The target is a DUF3060 domain-containing protein from Pseudomonadota.

Target sequence: MLFNTSFVRAVGVVFAAGVSLHSAAMAQEKGVGAISVTREAIEVSGNGHQRTFPCNGRKAVVEGSDHVITFTGVCASLDVSGGNNSVTVQLAPQGSLTVAGADHKVRWRSTGEPAQDLSGANNQVVKLPVKR

Starting minibinder sequence: SIEKTQRKIRNSIRVIRNFREAIKGLRAEIERLKEEAKKSGGEKREALEQEIKEIKEAIERIKGKIPALQVIVAEDTITLNILIANS

Predicted starting complex, target first:
């Protein structure tokens, strides 16, 4: 594993070692399952994907478990289902947010009030401030 | 409301289905890694075996969430039946 900078020892996990040799070191794809990126939608399925996507006004779907996804730009909608997914997103002002399942952490921003459909158990859905 | 309860039930059933699909995909990945480990030795084989162990742990974590969702479906189904009977 790489020893990048000695300031950070967040050994979280999979990152640890690398790099070679380090940080922006060889990115190994983590996760199992399909990822579909089209003009209309970004869909992440399976388990354990750690990815960042520019949403560009598309629908975003995160299904399965243990994903860590950041959507940059604005998404028209976000649907998270499954378990233990961590998602960061900005939603269109008249967009929508659906969260179903358990143990999700969804941090979302919007300049408006998207519709929300929240169900399940132990989900943390937190609205973050936007810059004006 | 009847519609809101129906939607909650559909959402929970969809989550349980998604968990079962995730487990199926993880089991297939374990089999792929086992085949690769048979062709490997030394440190590579040990790394593959560690990855298999971590995937097995993820499967058990996902399986552990299913009972709570099944209880939620059962309770929402009872609620729905009461709402329908009173409509």
């Amino acid at each position: 594993m790489l020893f990048n900078t000695s300031f950070v020892r967040a050994v979280g996990v999979v990152f640890a070692a690398g790099v070679s040799l380090h940080s922006a070191a060889m990115a190994q794809e983590k996760g199992v399952g399909a990822i579909s990126v089209t003009r209309e939608a970004i869909e992440v399925s399976g388990n354990g994907h750690q990815r960042t996507f520019p949403c560009n006004g598309r629908k975003a779907v995160v299904e399965g478990s243990d994903h860590v996804i950041t959507f940059t730009g604005v998404c028209a909608s976000l649907d998270v289902s499954g378990g233990n997914n961590s998602v960061t997103v900005q939603l269109a002002p008249q967009g929508s947010l659906t969260v179903a399942g358990a143990d999700h952490k969804v941090r979302w921003r919007s300049t408006g009030e998207p519709a929300q459909d929240l169900s399940g158990a132990n989900n943390q859905v937190v609205k973050l401030p936007v810059k004006r | 409301s009847i519609e809101k309860t129906q939607r909650k039930i559909r959402n929970s059933i969809r989550v349980i289905r998604n968990f079962r699909e995730a487990i199926k995909g993880l089991r297939a990945e374990i089999e792929r890694l086992k085949e690769e480990a048979k062709k490997s030795g030394g440190e590579k084989r040990e790394a593959l075996e560690q990855e298999i162990k971590e995937i097995k742990e993820a499967i058990e974590r996902i399986k552990g969430k299913i009972p709570a969702l099944q209880v939620i479906v059962a309770e929402d189904t009872i609620t729905l039946n009461i709402l329908i009977a009173n409509s």

All structures and effects on binding are computed predictions, not laboratory measurements.

Problem: The starting binder is the first reference for comparison. What does V15Y, in its helix 1, do to binding?

Solution: The design is predicted to bind far more weakly. V15 rests against target S81, G82, A100 and G101, whereas the tyrosine design cannot be placed reliably. A large ring probably does not fit so close to the target's backbone.

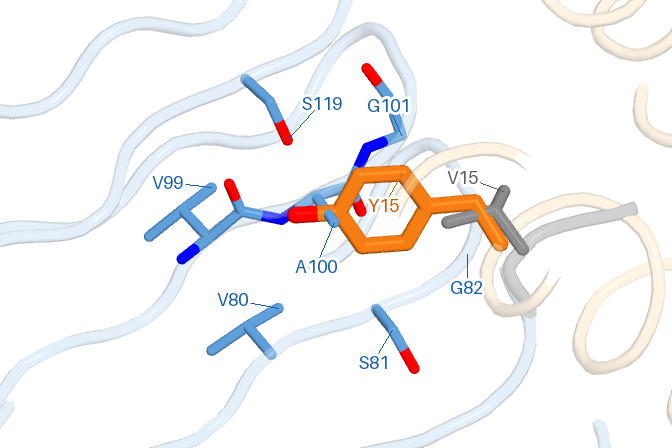
V15Y is overlaid on the reference pose near target S81, G82, A100 and G101, with the old side chain gray, the new one orange and target residues blue. Here and below, any dashes link polar atoms that lie close in one sampled model; the description keeps to bonds found in a majority of the models.

Problem: How does I62Y, in binder helix 2, fare?

Solution: It is computed to be strongly unfavorable. I62 sits against target S65, and with tyrosine no dependable binding arrangement emerges, suggesting that space here is limited.

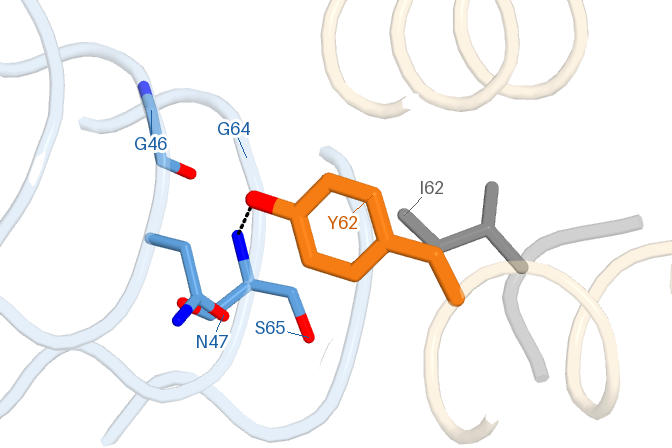
I62Y is shown with target G46, N47, G64 and S65.

Problem: What follows from L26S in binder helix 1?

Solution: Predicted binding is about the same. Serine gives up leucine's contacts with target V32 and N47. As the binder shifts, its R14 and E29 also lose contacts, while its K65 reaches target A102. The leucine appears dispensable, but the reference keeps it.

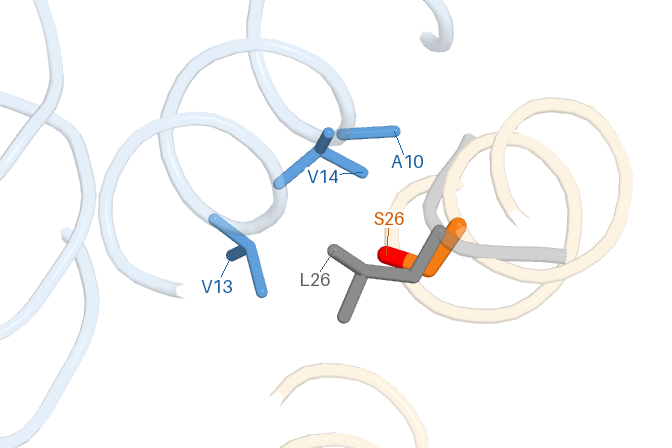
L26S is shown near target A10, V13 and V14, with the old binder overlaid on the new pose.

Problem: What if the same binder position takes L26Y?

Solution: This change is expected to reduce affinity sharply. Leucine lies against target V32 and N47, but the tyrosine design finds no convincing fit. Since serine is tolerated, added bulk is the likelier cause than the loss of leucine.

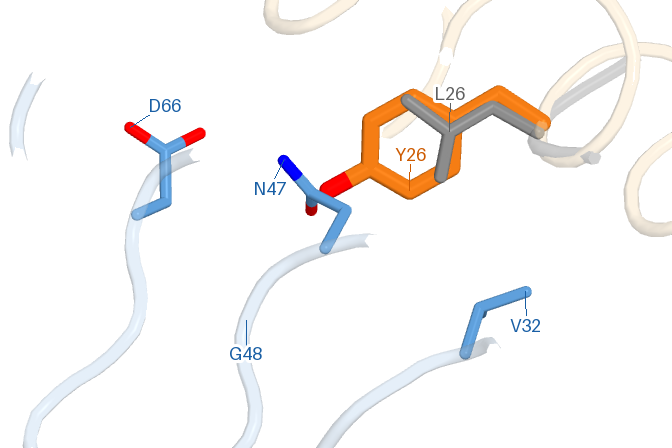
L26Y is overlaid on the reference pose beside target V32, N47, G48 and D66.

Problem: How does R7N, in binder helix 1, affect binding?

Solution: It is predicted to improve binding, and this design becomes the reference. Arginine's salt bridge to target D117 disappears, and asparagine has no stable partner. The binder shifts: its K65 gains target A102, its R14 loses bonds to target D79 and S81, and its L26 leaves target V32. These contacts do not readily explain the gain.

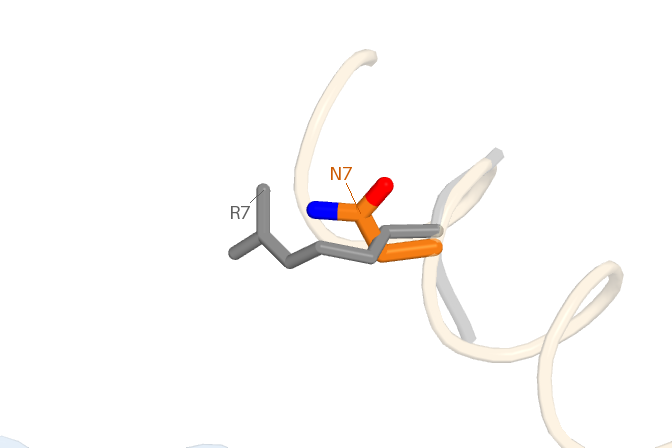
R7N is shown with the old binder overlaid on the new pose and no target residue near enough to draw.

Problem: With N7 in place, what does N18R do in binder helix 1?

Solution: Expected affinity is essentially unchanged, so the reference stays. N18 has no lasting contact here, while arginine forms a salt bridge with target E63, and binder E51 pairs with target R9. The cost of drawing these charges out of water may cancel their attraction.

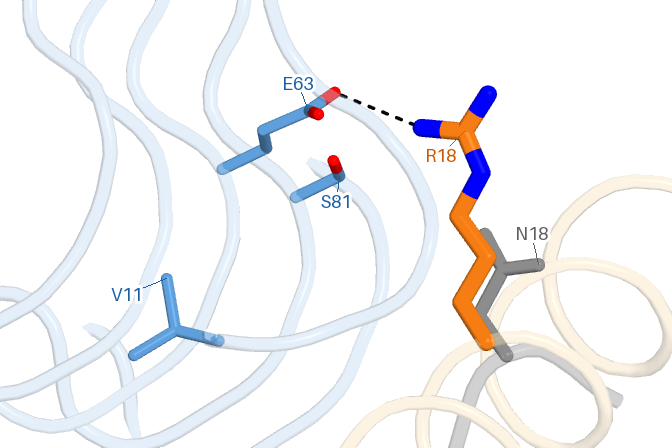
N18R is shown with target V11, E63 and S81.

Problem: What is the effect of R61K in binder helix 2?

Solution: It is predicted to diminish binding greatly. R61 forms a salt bridge with target D66, whereas lysine only grazes D66 and N47. The binder moves, gaining some contacts but losing others at target G83, G101 and A102. Arginine's reach and broad hydrogen-bonding tip seem to matter beyond its charge.

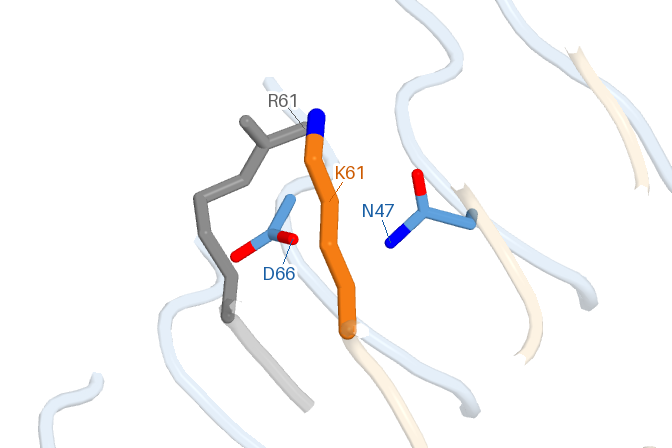
R61K is shown with target N47 and D66.

Problem: How does L26Y fare in the binder that carries N7?

Solution: The change is again computed to be highly unfavorable. L26 now has no consistent target contact, yet tyrosine leaves the binder's placement uncertain. Even a position without a partner may lack room for a ring.

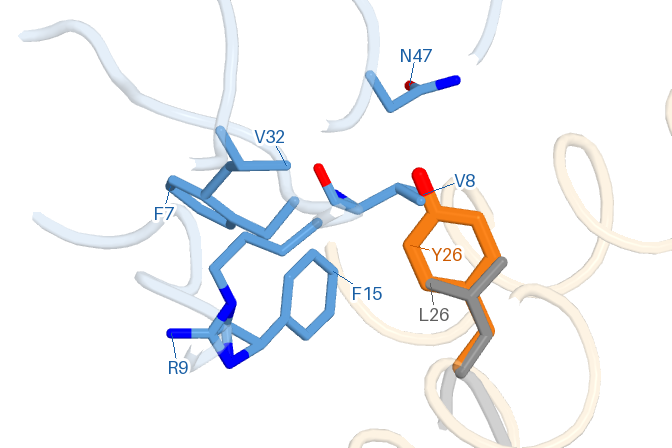
L26Y is overlaid on the reference pose near target R9, F15, V32 and N47.

Problem: What happens with F19M in binder helix 1?

Solution: The design is predicted to bind more weakly. F19 covers target G82 and G83, while methionine retains only G82. Glycines leave the backbone exposed, and a flat ring probably covers it better than a flexible chain.

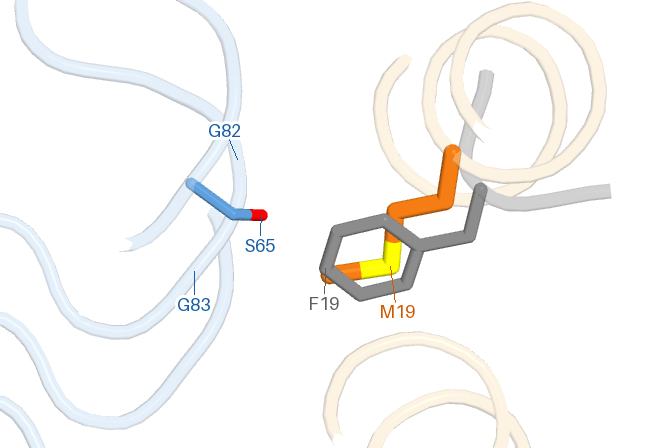
F19M is shown with target S65, G82 and G83.

Problem: And what of F19S at that binder position?

Solution: It is predicted to impair binding severely. Serine holds neither target glycine. The contacts gained elsewhere match those with methionine, so the larger penalty plausibly reflects the barer glycine patch.

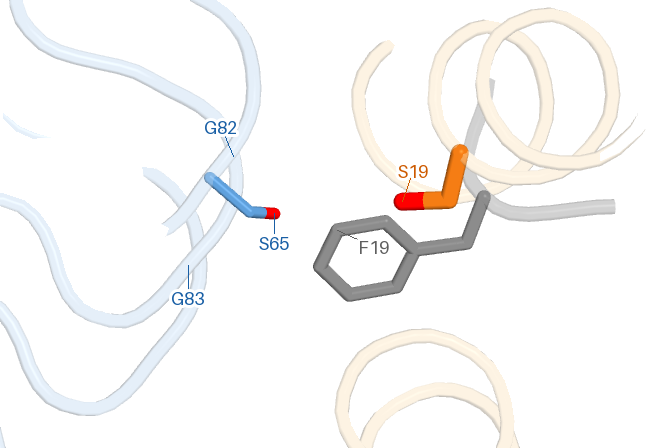
F19S is shown with target S65, G82 and G83.

Problem: What does E57K, in binder helix 2, do?

Solution: This charge reversal is expected to reduce affinity. The binder shifts, but neither side chain steadily engages the target, so direct contacts offer no explanation.

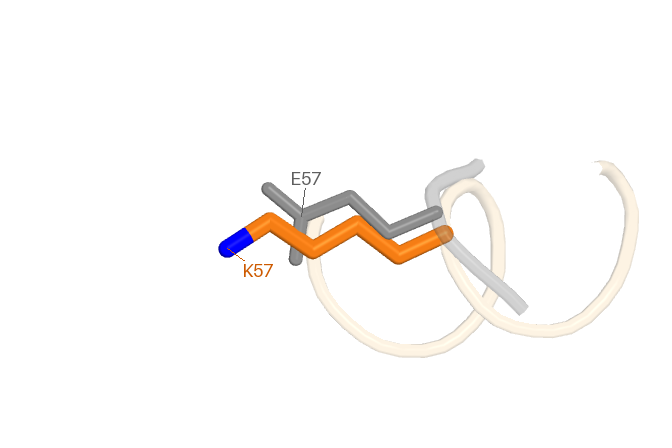
E57K is shown with no target residue close enough to draw.

Problem: How does E29R, in binder helix 1, compare with the reference?

Solution: The design is predicted to bind much more weakly. E29 only brushes target R9. Arginine instead lies against target V32, and binder N18 gains a hydrogen bond to target E63. Repulsion from R9 might contribute, but the contacts leave so large a loss unexplained.

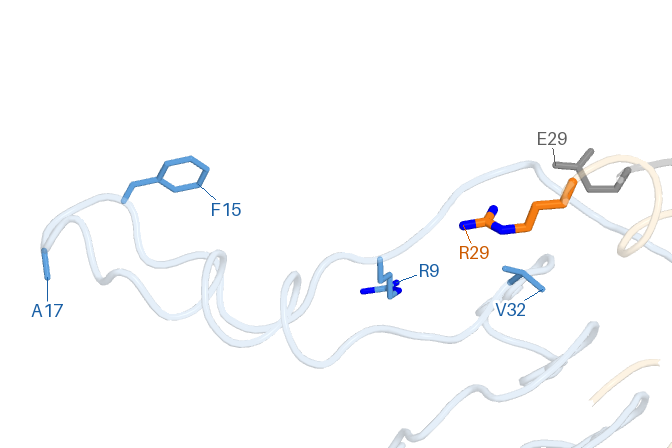
E29R is shown with target R9, F15, A17 and V32.

Problem: What comes of K8L in binder helix 1?

Solution: The change is computed to be unfavorable. Both side chains touch target S119, but the binder moves. Helix 1 gains polar contacts, while helix 2 loses packing against target G83, G101 and A102, which may be worth more.

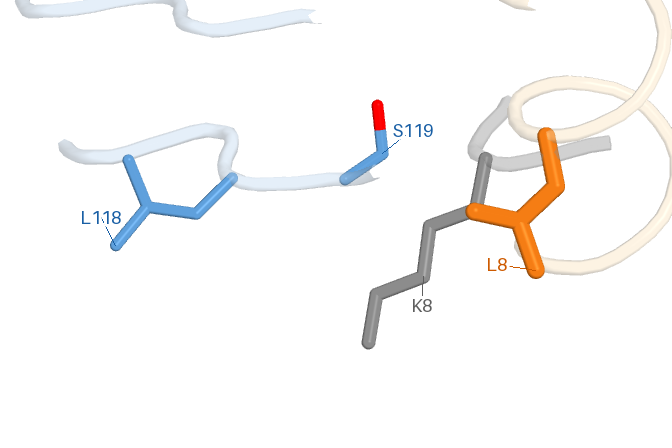
K8L is shown with target L118 and S119.

Problem: How does binding respond to R14L in binder helix 1?

Solution: Leucine is predicted to diminish binding drastically, and the complex cannot be modelled with confidence. R14 only skims target S81 and A100 in the reference, so its contacts do not account for this sensitivity.

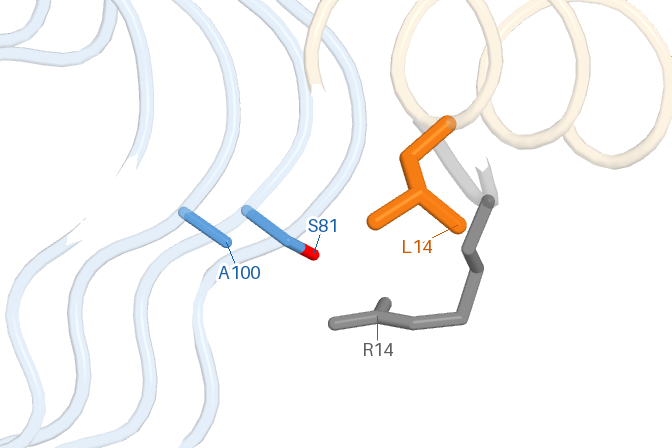
R14L is shown with target S81 and A100.

Problem: What is the effect of A68K in binder helix 2?

Solution: It is expected to enhance affinity, and it joins R7N in the reference. Alanine hardly reaches target A121, whereas the longer, positive lysine forms a salt bridge with target D103, a likely source of the gain. Binder N7 also picks up a hydrogen bond to target D117.

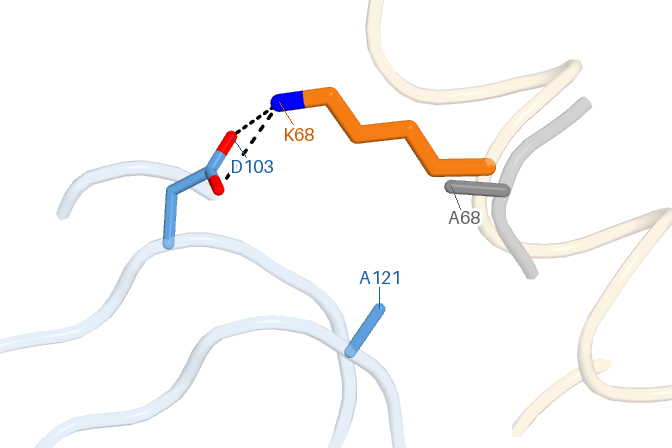
A68K is shown with target D103 and A121.

Problem: With N7 and K68 in place, how does N11L fare in binder helix 1?

Solution: It is predicted to impair binding. Both residues lie against target A100, though the binder shifts. Asparagine's amide may better suit the nearby polar target residues D117 and S119.

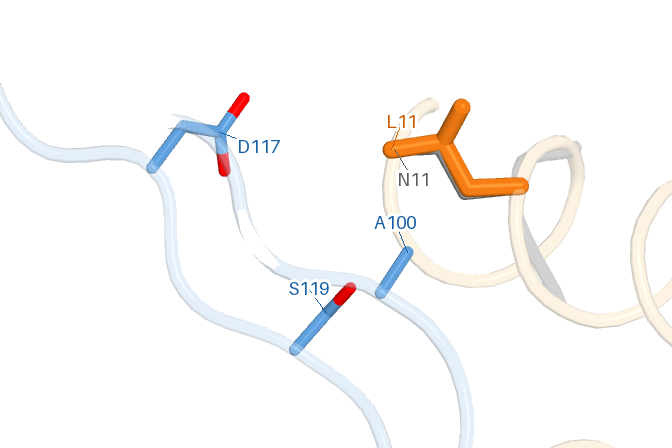
N11L is shown with target A100, D117 and S119.

Problem: What does I62F do in binder helix 2?

Solution: This design is predicted to bind far more weakly. Isoleucine's contact with target S65 gives way to a complex with no reliable arrangement. Tyrosine behaves likewise, which points to the ring's bulk or shape rather than its hydroxyl.

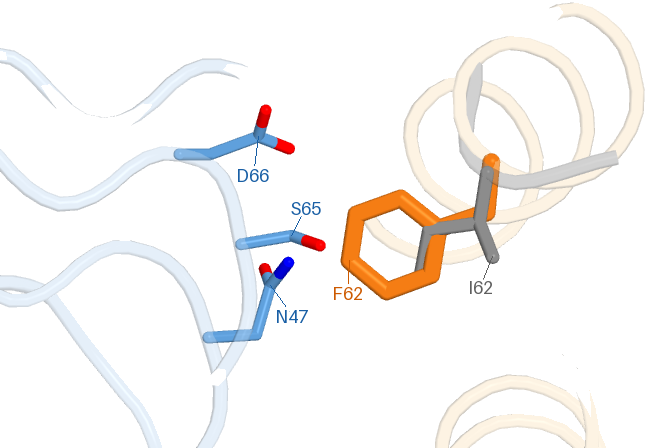
I62F is overlaid on the reference pose beside target N47, S65 and D66.

Problem: What follows from K65M in binder helix 2?

Solution: It is predicted to boost binding and is carried forward. Methionine gives up lysine's salt bridge to target D103 but nestles against that residue, keeping the contacts with target G83, N84 and A102. Binder K68 retains its own bridge to D103 and now packs against it too. With K68 supplying the charge, a nonpolar chain may suit position 65 better.

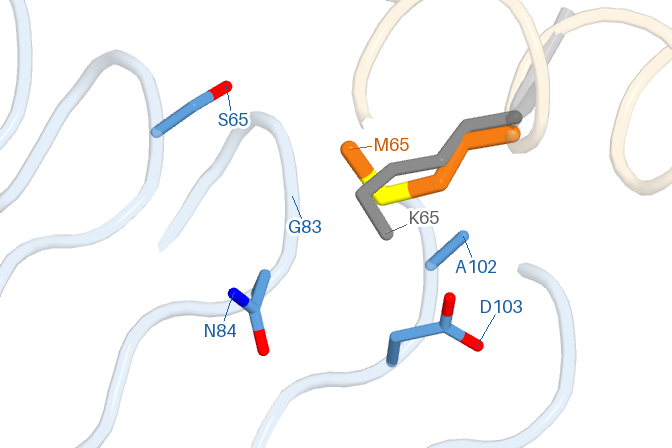
K65M is shown with target S65, G83, N84, A102 and D103.

The best design combines R7N, A68K and K65M, and is predicted to bind far more tightly than the start.

Final sequence: SIEKTQNKIRNSIRVIRNFREAIKGLRAEIERLKEEAKKSGGEKREALEQEIKEIKEAIERIKGMIPKLQVIVAEDTITLNILIANS

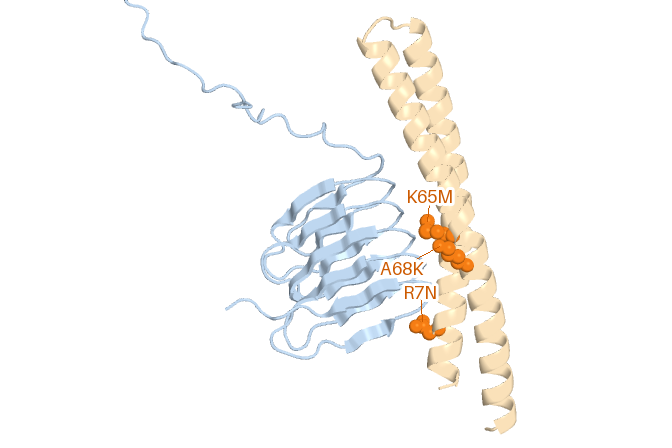
The final complex is shown with the target pale blue, the binder pale orange and the side chains from R7N, K65M and A68K as orange spheres.

Against this target, the predictions favor closely fitted nonpolar side chains over the glycine-rich loops. In helix 1, compact V15 meets target G82, A100 and G101, and aromatic F19 covers target G82 and G83. In helix 2, I62 meets target S65, and M65 spans target G83, N84, A102 and D103. Binder L69 and I72 extend this surface toward target G120, though neither is varied here.

Around that core, the predictions favor polar partners: arginine at 61 for target D66, lysine at 68 for target D103, asparagine at 7 for target D117, and K8 and N11 beside target S119. Binder E54 also pairs with target K30 in the final model.

They disfavor aromatic rings at binder positions 15, 26 and 62, smaller side chains at 19, lysine at 61, leucine at 8, 11 or 14, and charge reversal at 29 or 57.